Q: The target is the ribonuclease P protein component: MSSRSATNAAANDPCSPSSEPSQAFPKSRRLLRRADFQRVYDGGTKIVGPFFLLFVRRREEEGPCRIGLTASRKVGKAVIRNRAKRLVREAVRRHWDSTPDNCDCIVHFRARVREATFAAIEQTLLETLRRARATLKEA

The starting minibinder is: QNLEAEDIEFLFVKDKDGELYIVGFINGEAMSAEEIESIEEARENLEEYFEDMMEDYEEFLKEEEEEQ

A: All structures and binding effects here are computed predictions, not measurements.

Q: What comes of changing binder valine 23 to isoleucine and phenylalanine 50 to alanine?

A: Predicted affinity increases, and this candidate becomes the current lead. On the second strand, Ile23 rests against target Tyr41 as valine did, while helix position 50 has no stable target contact either way. The contacts don't explain the gain.

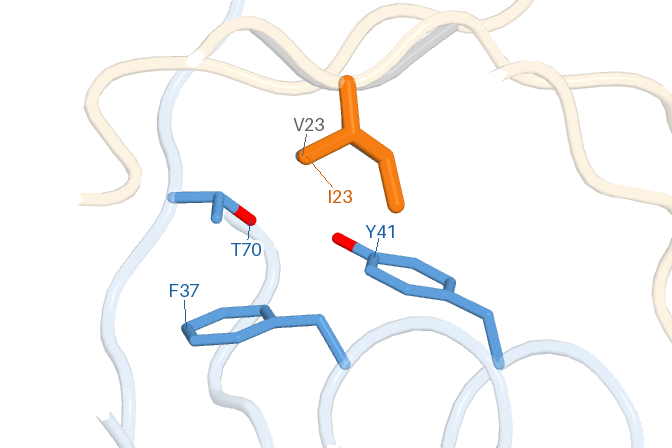
Valine 23 to isoleucine, with the old side chain gray, the new one orange, and target Phe37, Tyr41 and Thr70 blue. These views use one predicted model apiece and draw its polar contacts as dashes; the text counts only contacts that most of the models share.

Q: And serine 32 to isoleucine?

A: It outperforms in silico and is carried forward. On the third strand, serine only grazes target Thr70 and Ala71, whereas isoleucine lies against target Arg73, plausibly covering the hydrocarbon part of that side chain.

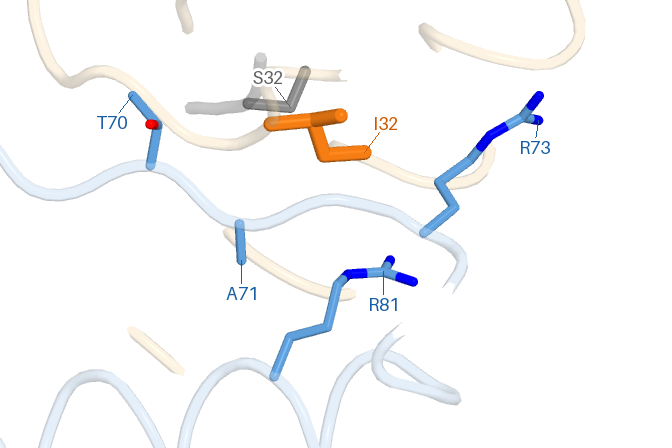
Serine 32 to isoleucine, with target Thr70, Ala71, Arg73 and Arg81.

Q: What about glutamate 66 to alanine?

A: The substitution is predicted to be tolerated, but isn't kept. Neither residue at this helix position steadily engages the target.

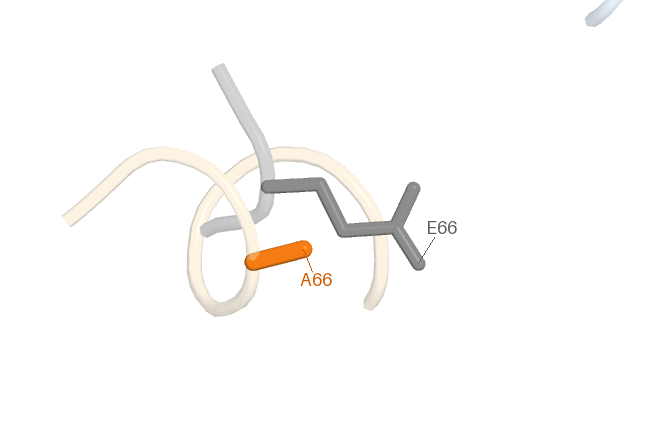
Glutamate 66 to alanine, with the old binder overlaid on the new pose and no target residue near enough to draw.

Q: Valine 13 to alanine, with arginine 43 to lysine?

A: Predicted affinity is about the same, so the current lead stands. On the first strand, the smaller Ala13 keeps target Tyr41 but loses Gln38, perhaps offset by a new backbone hydrogen bond from binder Phe12 to that glutamine. Helix position 43 stays out of the interface.

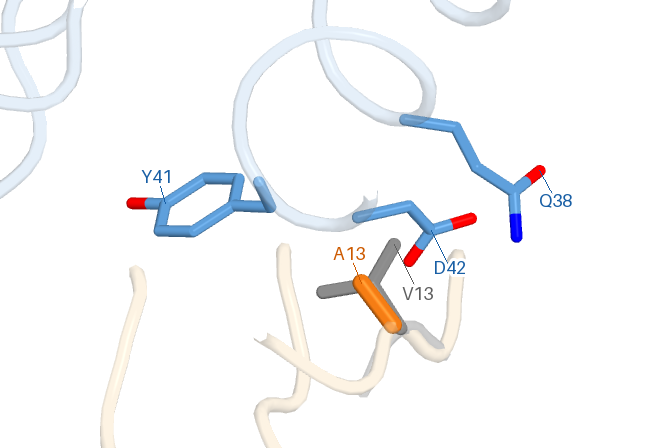
Valine 13 to alanine, with target Gln38, Tyr41 and Asp42.

Q: How do tyrosine 21 to tryptophan and aspartate 56 to glutamate fare?

A: They leave predicted affinity essentially unchanged and aren't adopted. Second-strand Trp21 adds target Leu53 and Phe55 to tyrosine's partners, Tyr41 and His108, and helical Glu56 adds a salt bridge to target Lys85. Binder Glu34 loses its bridge to target Arg73, however, so gains and losses may cancel.

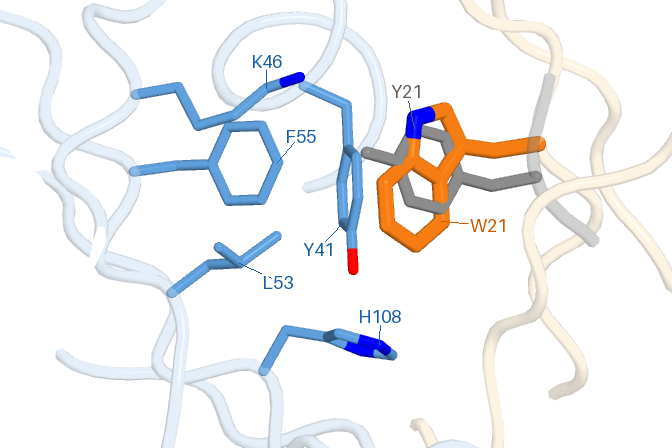
Tyrosine 21 to tryptophan, with target Tyr41, Leu53, Phe55 and His108.

Q: Glutamate 59 to tyrosine, together with glutamate 63 to asparagine?

A: This helix pair is predicted to be advantageous and joins the current lead. Tyr59 meets the same target residues as glutamate, Ala78, Val79 and Asn82, but its ring probably suits that partly nonpolar patch better. Asn63 trades a salt bridge with target Arg86 for hydrogen bonds to Asn82 and Arg86, and binder Glu66 now pairs with that arginine.

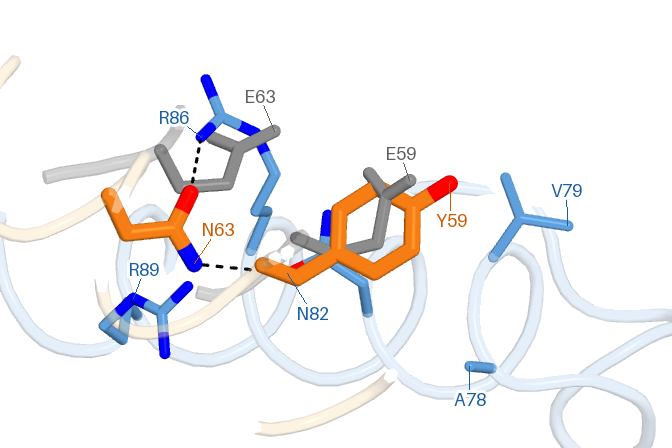
Glutamate 59 to tyrosine and glutamate 63 to asparagine, with target Ala78, Val79, Asn82 and Arg86.

Q: What follows from aspartate 17 to arginine and glutamate 64 to valine?

A: Predicted affinity decreases, and both are dropped. Loop position 17 loses its salt bridge to target Lys46, and helix position 64 its bridge to target Arg30. Either lost charge pair could be responsible.

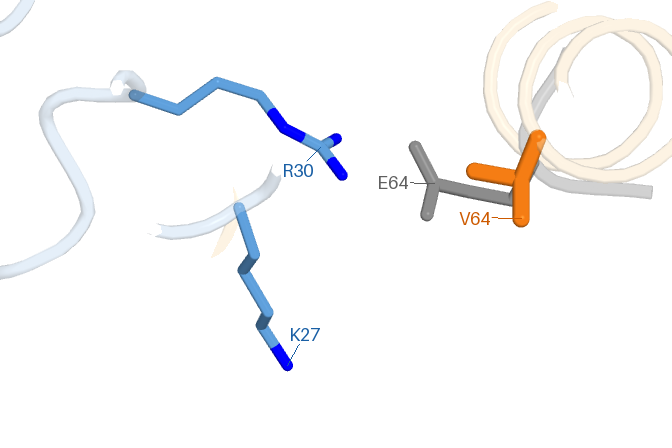
Glutamate 64 to valine, with target Lys27 and Arg30.

Q: And glutamate 29 to arginine with glutamate 64 to aspartate?

A: This candidate underperforms in silico. Third-strand Glu29 only brushes target Leu32, while arginine there brings positive charge near target Arg30, probably causing repulsion. Asp64 loses the bridge to that same arginine, apparently being too short.

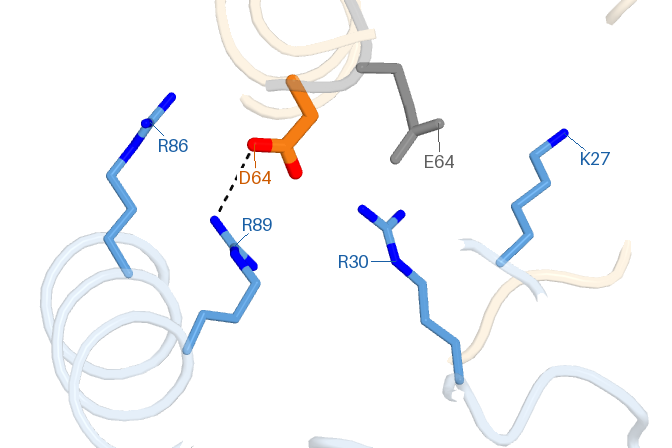
Glutamate 64 to aspartate, with target Lys27, Arg30, Arg86 and Arg89.

Q: Lysine 16 to arginine, plus asparagine 63 to tryptophan?

A: The pair is predicted to be tolerated, without displacing the current lead. In the loop, Arg16 preserves lysine's hydrogen bond to the backbone of target Gly43. Trp63 exchanges asparagine's hydrogen bonds for contact with target Phe25, Arg30 and Arg89, while binder Glu66 loses its salt bridge, seemingly an even trade.

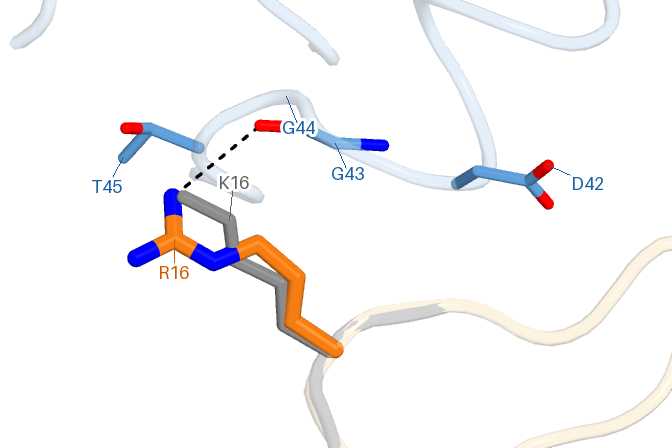
Lysine 16 to arginine, with target Asp42, Gly43 and Gly44.

Q: What about alanine 33 to tryptophan and tyrosine 59 to tryptophan?

A: Predicted affinity is lower. Third-strand Trp33 reaches further, to target Leu53, His108 and Phe109, but loses alanine's backbone pairing with target Ser72. Binder Lys14 and Lys16 also lose hydrogen bonds, suggesting that added bulk shifts the sheet. Trp59 retains tyrosine's partners, though it may share the blame.

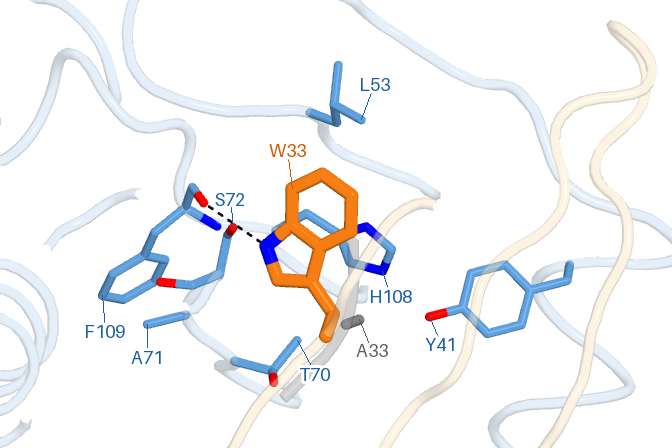
Alanine 33 to tryptophan, with target Leu53, Ser72, His108 and Phe109.

Q: Alanine 30 to arginine, with alanine 33 to isoleucine?

A: Predicted affinity is far lower. In the current lead, Ala30 touches target Phe37 and Ala33 pairs with the backbone of target Ala71 and Ser72. Larger residues may crowd this strand, but the candidate cannot be placed reliably, so its contacts are unknown.

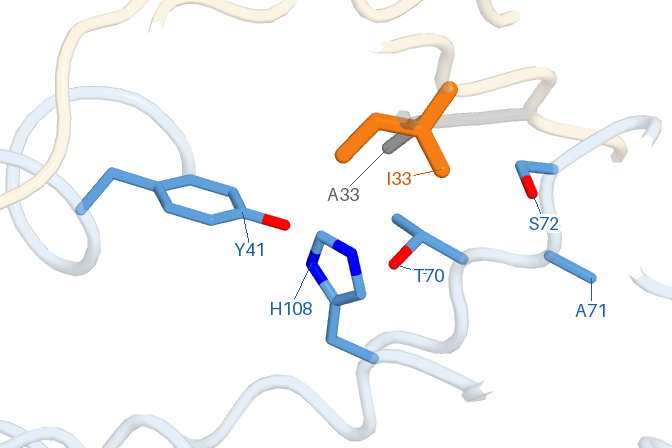
Alanine 33 to isoleucine, with target Thr70, Ala71 and Ser72.

Q: What does tyrosine 59 to glutamate do alone?

A: It is predicted to be damaging. Glutamate keeps target Asn82 but loses Ala78 and Val79, and binder Asn63 loses its hydrogen bond to target Arg86. This isolates a benefit from tyrosine, probably its cover of the nonpolar patch.

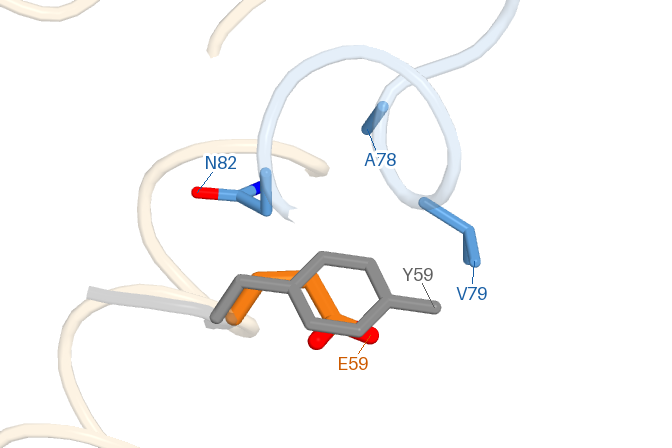
Tyrosine 59 to glutamate, with target Ala78, Val79 and Asn82.

Q: And tyrosine 59 to lysine with glutamate 66 to tyrosine?

A: The combination underperforms in silico. Lys59 retains target Val79 and Asn82 but not Ala78, and Tyr66 gives up the bridge to target Arg86. Both make the helix less negative, which likely suits this basic surface poorly.

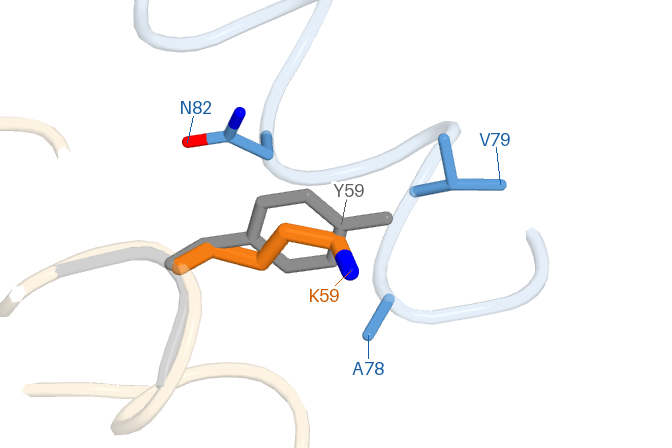
Tyrosine 59 to lysine, with target Ala78, Val79 and Asn82.

Q: How does alanine 30 to tryptophan fare?

A: Predicted affinity decreases sharply. Trp30 meets target Lys85 instead of Phe37, and binder Lys14 and Asn63 lose their hydrogen bonds to the target. The ring seems too large for alanine's space, disturbing both sheet and helix.

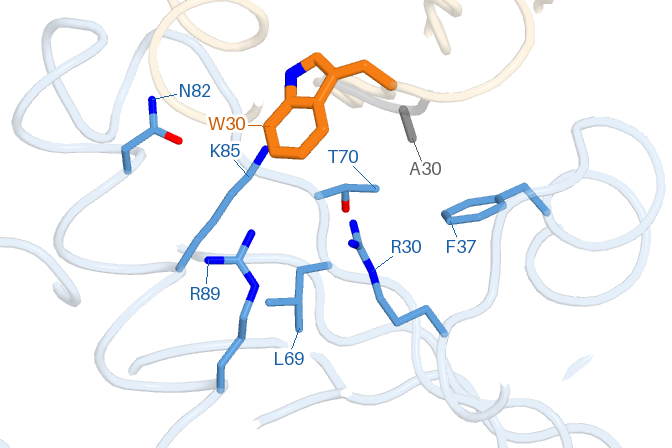
Alanine 30 to tryptophan, with target Phe37, Leu69, Asn82 and Lys85.

Q: Valine 13 to glutamate, alongside glutamate 48 to aspartate?

A: Together they are predicted to be damaging. Glu13 keeps valine's partners and hydrogen-bonds to target Gln38, but sits near the like-charged target Asp42. On the helix, the shorter Asp48 loses the salt bridge to target Arg73. Either could account for the drop.

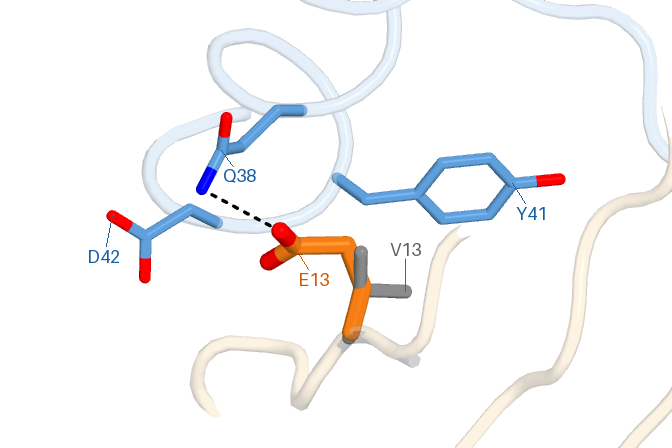
Valine 13 to glutamate, with target Gln38, Tyr41 and Asp42.

Q: What about glutamate 66 to glycine and glutamate 67 to arginine?

A: This candidate has lower predicted affinity. The helix end loses Glu66's bridge to target Arg86 and Glu67's bridges to target Arg30 and Arg93, and neither replacement holds a contact. Acidic residues appear better matched to these arginines.

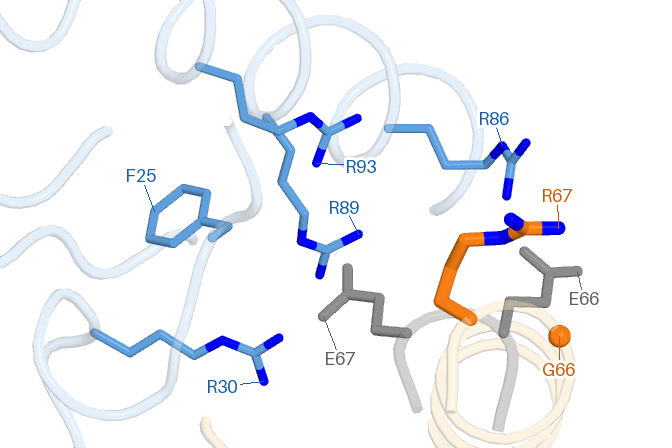
Glutamate 66 to glycine and glutamate 67 to arginine, with target Arg30, Arg86 and Arg93.

Q: And aspartate 56 to glutamate by itself?

A: It underperforms the current lead in silico. Glu56 keeps the bridge to target Arg81 and adds one to Lys85, but target Arg73 loses its contact with binder Ile32 and its bridge to binder Asp52. As in the pairing with Trp21, the extra reach may come at Arg73's expense.

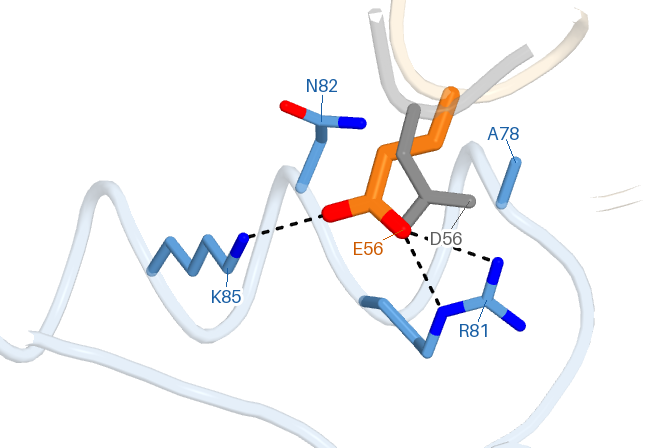
Aspartate 56 to glutamate, with target Ala78, Arg81, Asn82 and Lys85.

Q: Which candidate is best overall?

A: The one combining valine 23 to isoleucine, serine 32 to isoleucine, phenylalanine 50 to alanine, glutamate 59 to tyrosine and glutamate 63 to asparagine. Its predicted affinity is far higher than the starting design's, and its interface is confidently modelled.

Its sequence is: QNLEAEDIEFLFVKDKDGELYIIGFINGEAMIAEEIESIEEARENLEEYAEDMMEDYEYFLKNEEEEQ

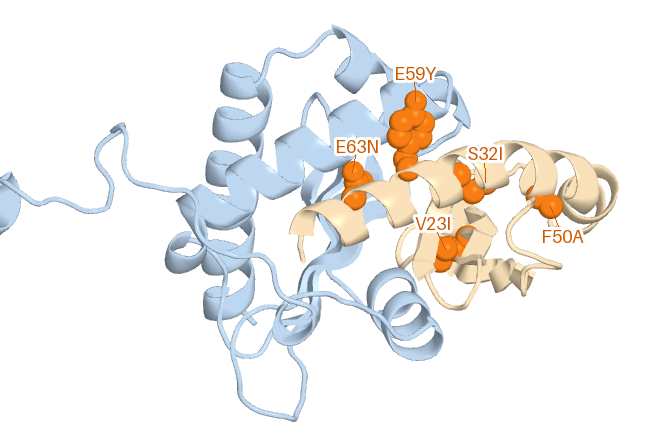
The whole complex, with the target pale blue, the binder pale orange and substituted side chains as orange spheres.

Q: What does this target want from a binder?

A: The predictions favor a close-fitting sheet beside an acidic helix. On the sheet, nonpolar and aromatic residues at binder positions 13, 21, 23 and 25 cover the area around target Phe37 and Tyr41, and Ile32 lies against target Arg73. Small residues are favored at binder position 30 and probably 33, where the backbones pair. On the helix, Tyr59 suits target Ala78 and Val79, while position 63 accepts some variety.

They also favor acids facing the target's basic residues: binder positions 15 and 17 toward Lys46; 34, 48 and 52 toward Arg73; 56, preferably aspartate, toward Arg81; and 64, 66 and 67 toward Arg30, Arg86 and Arg93. They disfavor bulk in place of the third-strand alanines, like charges close together, and shortening or removing the bridging acids.